# Editing an antibody Fv against an acetyltransferase

The target is an acetyltransferase from Acetobacteraceae: MTDAEILGAQAPKHAVIYRDGDAVGMLLPITTSVWEVHCGAASAMRGKAALAAFRRLLSEFWFDHPEVQELIGVMKSEHLCARYNAARLGFERVNTSPIAWPDGTVRETADYRMKRP

The starting Fv, with its heavy chain (HC) and light chain (LC) each numbered sequentially: VH: QVQLLESGGKLVKPGGSLRLSCAASGFTFSEYLMIWIRQAPGKGLEWISYIYWYGDDPIYADSLMGRFTISRDNAKNSLYLQMNSLRTEDTAVYYCARFLLLTSSRGRVTLALDHWGQGTLVTVSS VL: DIVMTQSPLSLPVTPGEPASISCRSSQSVVDWSGNTFLEWYLQKPGQSPQLLIYLVSNRFSGVPDRFSGSGSGTDFTLKISRVEAEDAGVYYCMQKTYDSLTFGGGTKVEIK

Backbone model:
Amino acid sequence: MTDAEILGAQAPKHAVIYRDGDAVGMLLPITTSVWEVHCGAASAMRGKAALAAFRRLLSEFWFDHPEVQELIGVMKSEHLCARYNAARLGFERVNTSPIAWPDGTVRETADYRMKRP
Amino acid sequence: QVQLLESGGKLVKPGGSLRLSCAASGFTFSEYLMIWIRQAPGKGLEWISYIYWYGDDPIYADSLMGRFTISRDNAKNSLYLQMNSLRTEDTAVYYCARFLLLTSSRGRVTLALDHWGQGTLVTVSS
Amino acid sequence: DIVMTQSPLSLPVTPGEPASISCRSSQSVVDWSGNTFLEWYLQKPGQSPQLLIYLVSNRFSGVPDRFSGSGSGTDFTLKISRVEAEDAGVYYCMQKTYDSLTFGGGTKVEIK
């Protein structure tokens, strides 16, 4: 599967992409110390395997970008596996609200923060 | 206080070149994305180019067709715009601005142009 | 490119009266995070633009509460509940998606 198929949209030009098998992490620089993250995995990659892949992706990111202190994450709440993985990765949920998405649907959406370990 | 001061605007002939500068003070310049935006006389605002704190791979508006080059020197707290092959339609006030991280009451984030310089006038005329 | 269309082009207003400015995008201005990247800027006569509203409806620090932004989808509105003389100028909506920024054509607010 392509990065776009796994992420559900085309990545912007300034995105930094990390891939581990069928797991994809898209990192967007916001400031020097604060970046935004979007993660996805192919439906066949679930549970412990997805968690392990995301941990490797984030570990590589933290090593590559020592100046970054905090990640911002946004996840659609119907993705229960993604919410489980966020907690296990060390993300803290800071808000949940309904958001109108480009496909015309309103979805419960969770906001997450993670500080550099 | 945050200050951005553009300079280098002057009268040039079509086909000429000009380099604009933007001097920054009152903030840690090397931590911010920076942008050039222009405004032709009596017209609206048009973005030109923005550049990340690293200075690598700046983003340009398609309409410029490779005639302009943005750069920055973090040691000098300065942003630059090199303009080549100038045309009369490039006549404008040129602003530099910075992107500031802002959060909404719901914790959402964006980068917005919280501070703009006063602008420098470039006139391209025979 | 996303086109931002503003109306009206010119808006004369009596002091103390409300004002309403419309901005329409040619397509959705929602990013990867589900944020609607719609901002409003004011350029007072002889001055540089200044930020008023970000993320559709959030007032920037120091912006009076008579300014409010609203909208969804492709249709957005800036309202001024009671226009003051210092509100005169040209109002621009602006969208940001991935690698591009687009300003609306501007709405000139004149105080009568």

All structures and changes in binding described here are computed predictions, not measurements.

## HC L111P

The starting design is our first parent. In its CDR-H3, HC Leu111 rests against target Ile30. Would you rate L111P as positive, negative, or null for affinity?

Prediction: Negative, most likely. The variant cannot be placed reliably on the target. Proline has less reach than leucine and restricts the backbone, so it may give up the hydrophobic contact or bend the loop. Leucine stays.

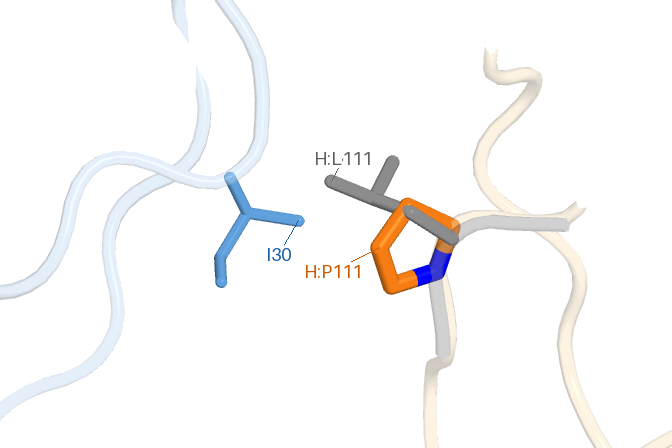
HC L111P laid onto the parent's pose near target Ile30, with the old side chain gray, the new one orange and the target blue. These views use one predicted model apiece and draw its polar contacts as dashes; some don't hold up in repeat predictions, and the text doesn't count them.

## HC R106P

HC Arg106, also in CDR-H3, hydrogen-bonds through its backbone to target Asn95. Is R106P likely to strengthen binding?

Prediction: Yes, likely. Pro106 settles against target Val94, although HC Gly107, HC Val109 and LC Trp32 lose contacts with target Arg113, Ile72 and Gln10, respectively. The nonpolar ring suits valine and may steady the loop enough to outweigh those losses. This variant becomes the parent.

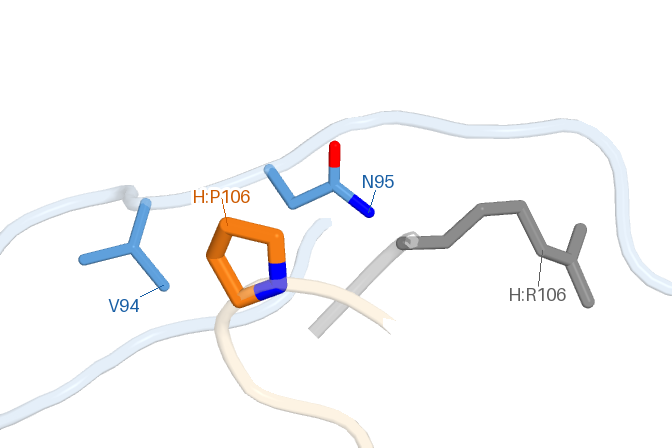
HC R106P near target Val94 and Asn95, with the old binder laid onto the new pose.

## HC E31S

In CDR-H1, HC Glu31 lies against target Thr32. What is E31S likely to do to binding?

Prediction: Likely nothing. The shorter serine only grazes Thr32, which suggests that neither the glutamate's charge nor its packing adds much. The parent is unchanged.

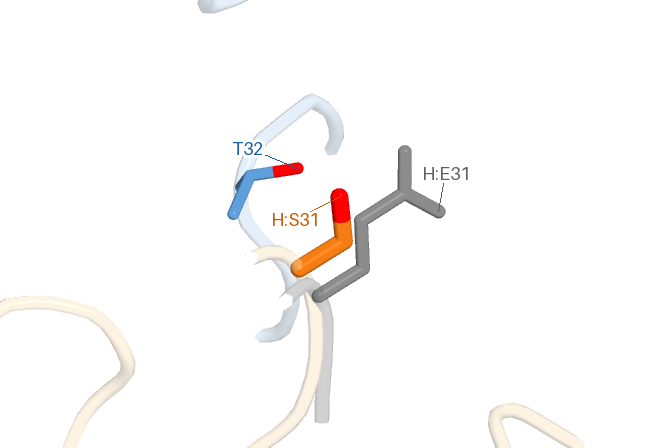
HC E31S beside target Thr32.

## HC Y52E and HC S105G

HC Tyr52 in CDR-H2 sits against target His14 and Pro29, while HC Ser105 in CDR-H3 just brushes target Asn95. What is your call on Y52E with S105G: keep, cut, or indifferent?

Prediction: Cut; modelled binding worsens sharply. No dependable structure of the complex emerges. Trading an aromatic ring for a charge could spoil the packing, and glycine could loosen CDR-H3, but the two effects cannot be separated here.

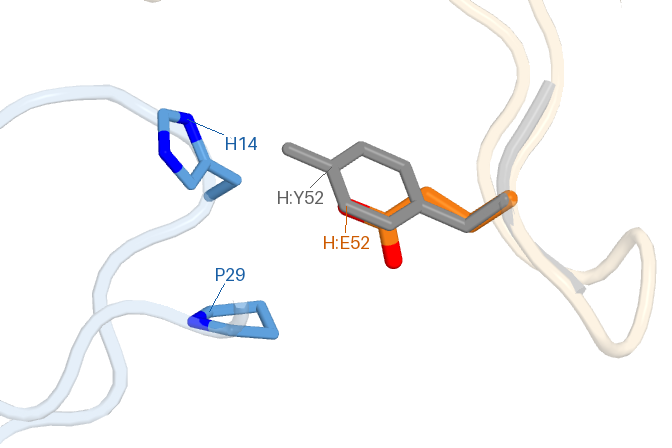
HC Y52E near target His14 and Pro29, with the variant laid onto the parent's pose.

## LC G34R

LC Gly34 in CDR-L1 makes only glancing contact with target Ile99 and Trp101. Is G34R positive, negative, or null for affinity?

Prediction: Negative, most likely. Arginine reaches target Val74, Trp101 and Pro102, but neighbouring LC Ser33 loses its hydrogen bond to target Glu36. Fitting a long, charged side chain into this nonpolar patch probably displaces the loop. Glycine stays.

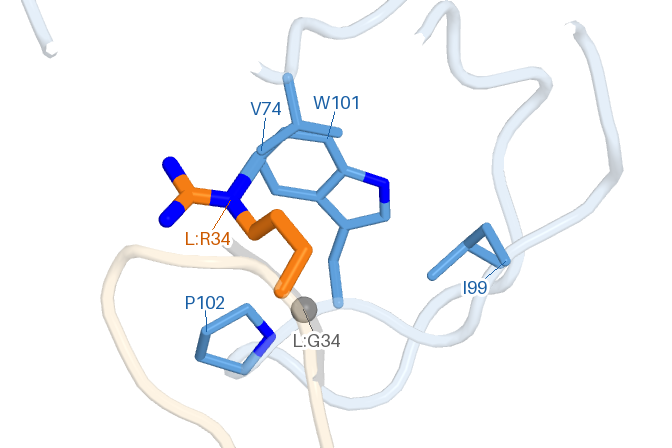
LC G34R among target Val74, Ile99, Trp101 and Pro102.

## LC S33Y

LC Ser33 in CDR-L1 hydrogen-bonds to target Glu36 and His38 and touches Val74. Is S33Y likely to strengthen binding?

Prediction: No, it probably weakens it greatly. How the variant would sit on the target is uncertain. Tyrosine retains a hydroxyl but carries it on a bulky ring, probably too far out for the same bonds and too large for the space. The edit is dropped.

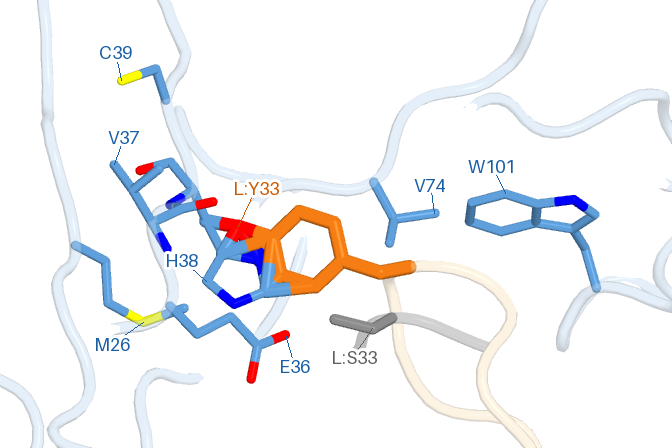
LC S33Y with nearby target residues, including Glu36, His38 and Val74.

## HC Y52F and HC R108G

HC Tyr52 contacts target His14 and Pro29, and HC Arg108 in CDR-H3 forms a salt bridge with target Asp111. What are Y52F and R108G together likely to do to binding?

Prediction: Likely diminish it, by a lot. There is no trustworthy model of the new contacts. Phenylalanine keeps the ring, whereas glycine cannot make the salt bridge, so R108G is the stronger chemical suspect, though neither edit is tested alone. Neither is kept.

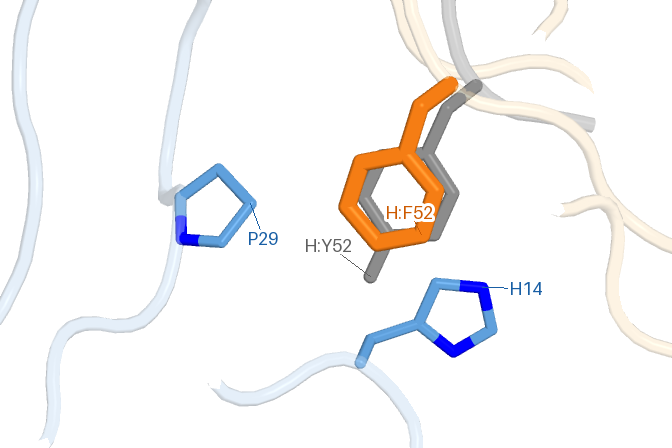
HC Y52F beside target His14 and Pro29.

## LC G34A and LC D99A

LC Gly34 skims target Ile99 and Trp101. In CDR-L3, LC Asp99 hydrogen-bonds to target His14 and the backbone of Lys13. Make a call on G34A with D99A: keep, cut, or indifferent?

Prediction: Cut; binding is expected to be much weaker. The binder finds no convincing placement. Alanine at LC 99 cannot make the aspartate's side-chain bonds, and even a methyl group at LC 34 might strain CDR-L1. Either or both could be responsible.

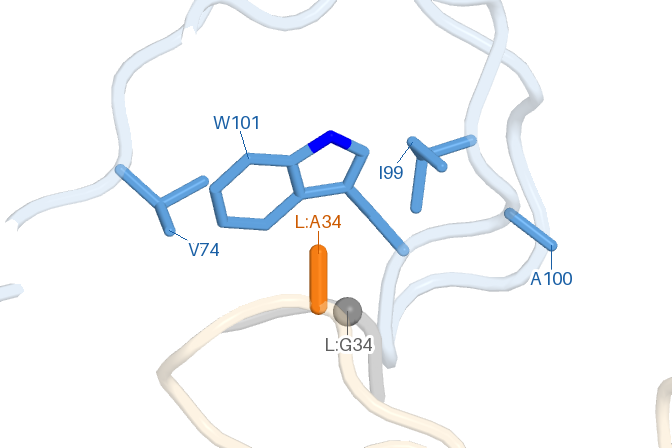
LC G34A near target Val74, Ile99, Ala100 and Trp101.

## HC I59Y

HC Ile59 in CDR-H2 has no consistent contact with the target. How do you rate I59Y for affinity: positive, negative, or null?

Prediction: Strongly positive, most likely. Tyr59 lies against target Lys13 and His14. Nearby, HC Tyr54 gains packing and a hydrogen bond with His14, and the backbone of HC Asp57 bonds to Lys13. The larger ring seems to close a gap, helping CDR-H2 engage this target loop. This variant is the new parent.

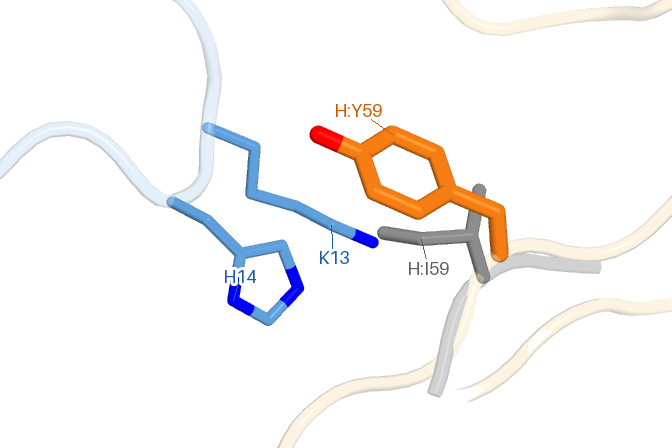
HC I59Y beside target Lys13 and His14.

## HC L101Y

HC Leu101 in CDR-H3 leans on target Thr31. Is L101Y likely to strengthen binding?

Prediction: No, probably neutral. Tyrosine keeps Thr31 and adds target Ile30 and Val34, while HC Arg108 picks up target Ile99. The contacts do not explain why this extra packing brings no gain. The parent keeps leucine.

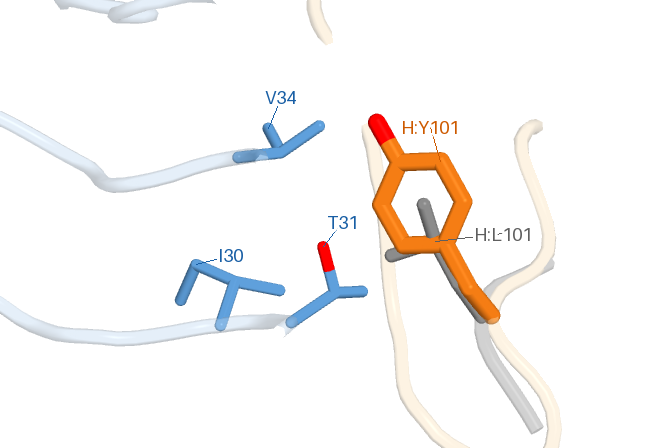
HC L101Y with target Ile30, Thr31 and Val34.

## LC F37L and LC T97S

Neither LC Phe37 in CDR-L1 nor LC Thr97 in CDR-L3 is in steady contact with the target. What is the pair F37L and T97S likely to do to binding?

Prediction: Likely enhance it. The new residues make no lasting target contact either. Elsewhere, HC Ser105 gains a hydrogen bond to target Asn95, HC Arg108 packs against and bonds to target Ser97, and LC Ser33 loses its bond to target His38. Smaller side chains behind the interface may let CDR-H3 settle differently, though neither edit can be credited alone. Both pass into the new parent.

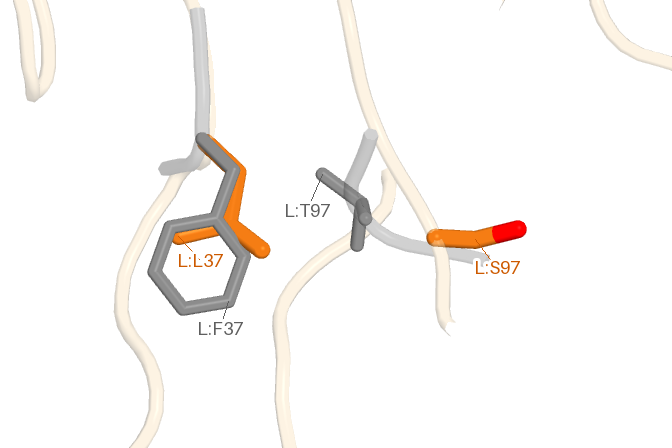
LC F37L and LC T97S, with no target residue close enough to be drawn.

## HC Y54F

HC Tyr54 in CDR-H2 now touches target His14 and hydrogen-bonds to it. What do you say to Y54F: keep, cut, or indifferent?

Prediction: Indifferent; computed binding is flat. Phenylalanine keeps the packing without the bond, and HC Asp57 also comes to rest on His14. The hydroxyl appears dispensable, or the added contact makes up for it. The parent stands.

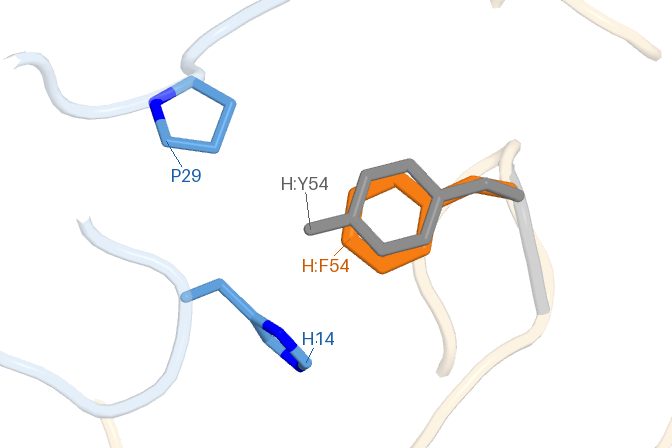
HC Y54F near target His14 and Pro29.

## HC Y52A

HC Tyr52 still presses against target His14 and Pro29. Would you rate Y52A as positive, negative, or null for affinity?

Prediction: Strongly negative, most likely. Alanine has no steady hold on the target, HC Tyr54 loses His14, and HC Asp57 loses its backbone bond to target Lys13. HC Tyr59 and LC Asp99 gain bonds to the same target loop, apparently too little to compensate. The ring at HC 52 probably both supplies packing and positions its neighbours. Tyrosine stays.

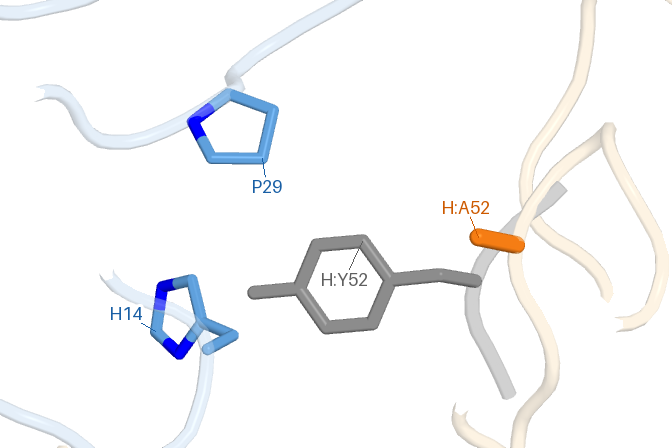
HC Y52A with target His14 and Pro29.

## HC Y59I

HC Tyr59 lies along target Lys13 and His14. Is Y59I, a return to the starting residue, likely to strengthen binding?

Prediction: No, it probably weakens it. Isoleucine reaches only Lys13. HC Tyr54 stops packing against His14, and HC Asp57 loses its packing and backbone bond with Lys13. The reversal supports the idea that tyrosine holds this cluster together, and the parent retains it.

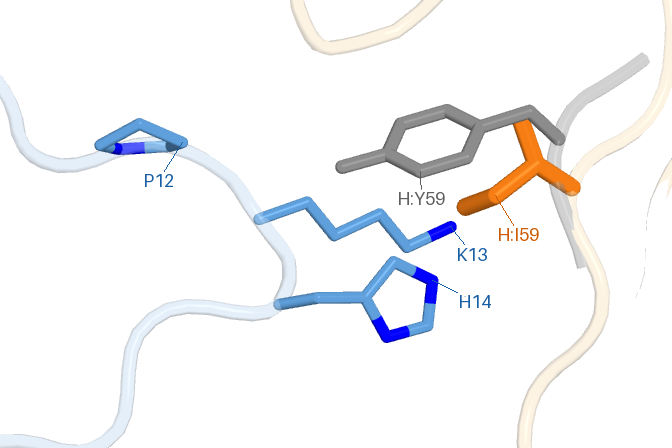
HC Y59I near target Pro12, Lys13 and His14.

## HC P106F

HC Pro106 in CDR-H3 nestles against target Val94 and Asn95. What is P106F likely to do to binding?

Prediction: Likely diminish it greatly. Phe106 loses that packing and makes a backbone bond to Asn95, as the original arginine did. Contacts around target His14 also shift, with gains for HC Tyr52 and Tyr59 and losses for HC Tyr54 and Asp57. Since proline outperforms both a charged and an aromatic residue, its compact, constrained shape probably matters more than hydrophobicity alone. Proline stays.

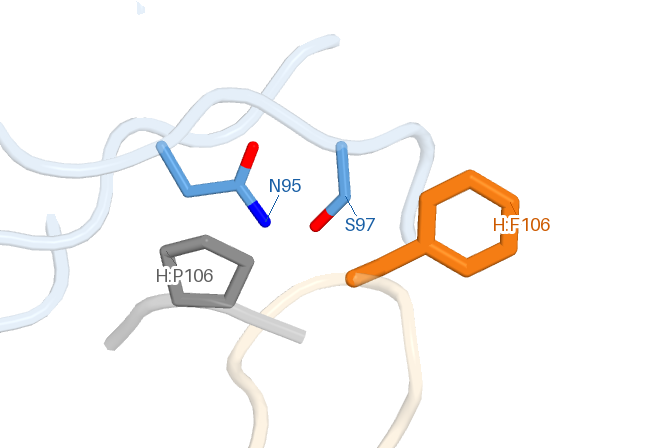
HC P106F near target Asn95 and Ser97, with the old binder laid onto the new pose.

## HC S30T

HC Ser30 in CDR-H1 scarcely reaches target Thr32. What is your call on S30T: keep, cut, or indifferent?

Prediction: Indifferent; modelled binding holds level. Threonine is just as marginal a contact, so its added methyl probably has little to act on. HC Val109 slips off target Ile72 and LC Trp32 off target Leu28, at no evident cost. The edit is not carried forward.

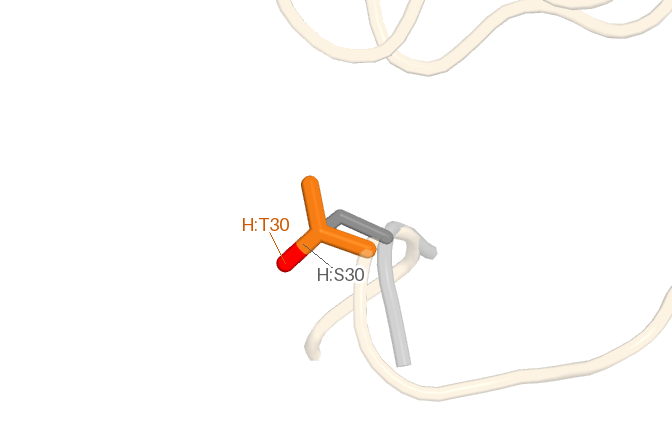
HC S30T, with no target residue near enough to be shown.

## HC R108Y and LC G34P

HC Arg108 stretches across target Val74, Ser97 and Ile99, hydrogen-bonds to Ser97 and Thr109, and forms its salt bridge with Asp111. LC Gly34 lightly touches target Ile99 and Trp101. Is R108Y with G34P positive, negative, or null for affinity?

Prediction: Strongly negative, most likely. Tyr108 bonds to target Asn95 and Ser97 but has no salt bridge, and Pro34 meets target Val74, Ile99, Trp101 and Thr109. HC Gly107 and LC Trp32 gain hydrogen bonds, while HC Ser105, LC Ser28 and LC Val30 lose contacts with target Asn95, Pro102 and Trp101, respectively. The missing charge pair, a reshaped CDR-L1, or both may account for the drop. Both edits are discarded.

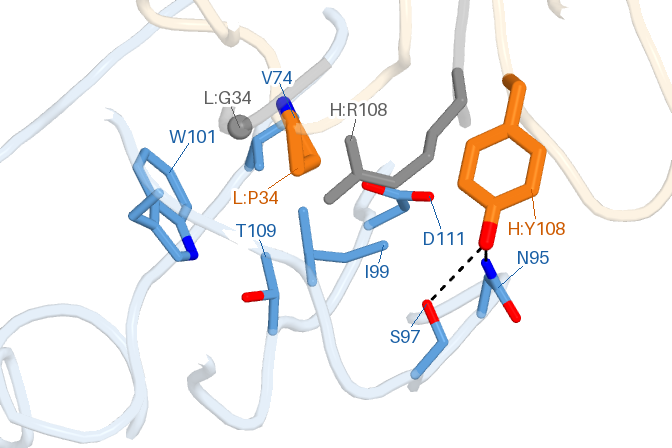
HC R108Y and LC G34P among target Val74, Asn95, Ser97, Ile99, Trp101, Thr109 and Asp111.

## The final design

The best design carries HC R106P, HC I59Y, LC F37L and LC T97S. It is predicted to bind far better than the starting Fv, and its interface is modelled with confidence.

Its sequence: VH: QVQLLESGGKLVKPGGSLRLSCAASGFTFSEYLMIWIRQAPGKGLEWISYIYWYGDDPYYADSLMGRFTISRDNAKNSLYLQMNSLRTEDTAVYYCARFLLLTSSPGRVTLALDHWGQGTLVTVSS VL: DIVMTQSPLSLPVTPGEPASISCRSSQSVVDWSGNTLLEWYLQKPGQSPQLLIYLVSNRFSGVPDRFSGSGSGTDFTLKISRVEAEDAGVYYCMQKSYDSLTFGGGTKVEIK

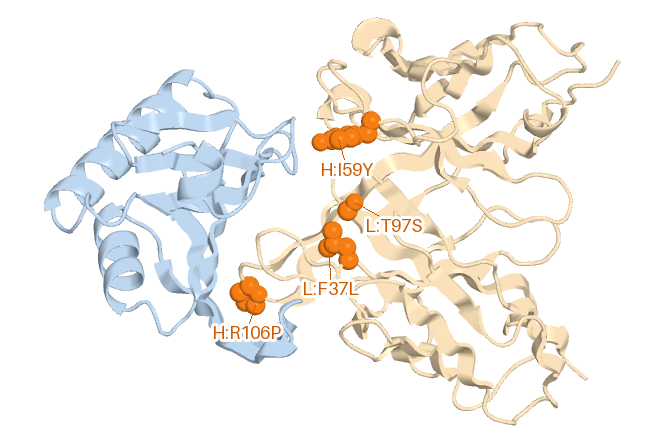
The whole final complex, with the target pale blue, the binder pale orange and the side chains that differ from the start as orange spheres.

## What this target wants from a binder

The predictions favor aromatic side chains in CDR-H2 around target Lys13, His14 and Pro29. Tyrosine does much better than alanine at HC 52 and beats isoleucine at HC 59, while HC 54 accepts tyrosine or phenylalanine.

In CDR-H3, they favor proline at HC 106 against target Val94 and Asn95, and leucine over proline at HC 111 against target Ile30. Arginine at HC 108 complements target Asp111 and looks worth preserving, though it is only ever replaced alongside another edit.

In CDR-L1, the preference is for small residues: serine at LC 33 to bond with target Glu36, and probably glycine at LC 34. The smaller pair LC Leu37 and Ser97 seems to help indirectly. HC Trp53 and LC Trp32 also make broad contacts in the model, but no variant tests them.

The edits tried at HC 30, 31 and 101 leave predicted binding about the same. The predictions argue against adding bulk at LC 33 or 34, removing the ring at HC 52, or replacing the proline at HC 106. They also caution against judging an edit by its own new contacts, since its neighbours may lose theirs.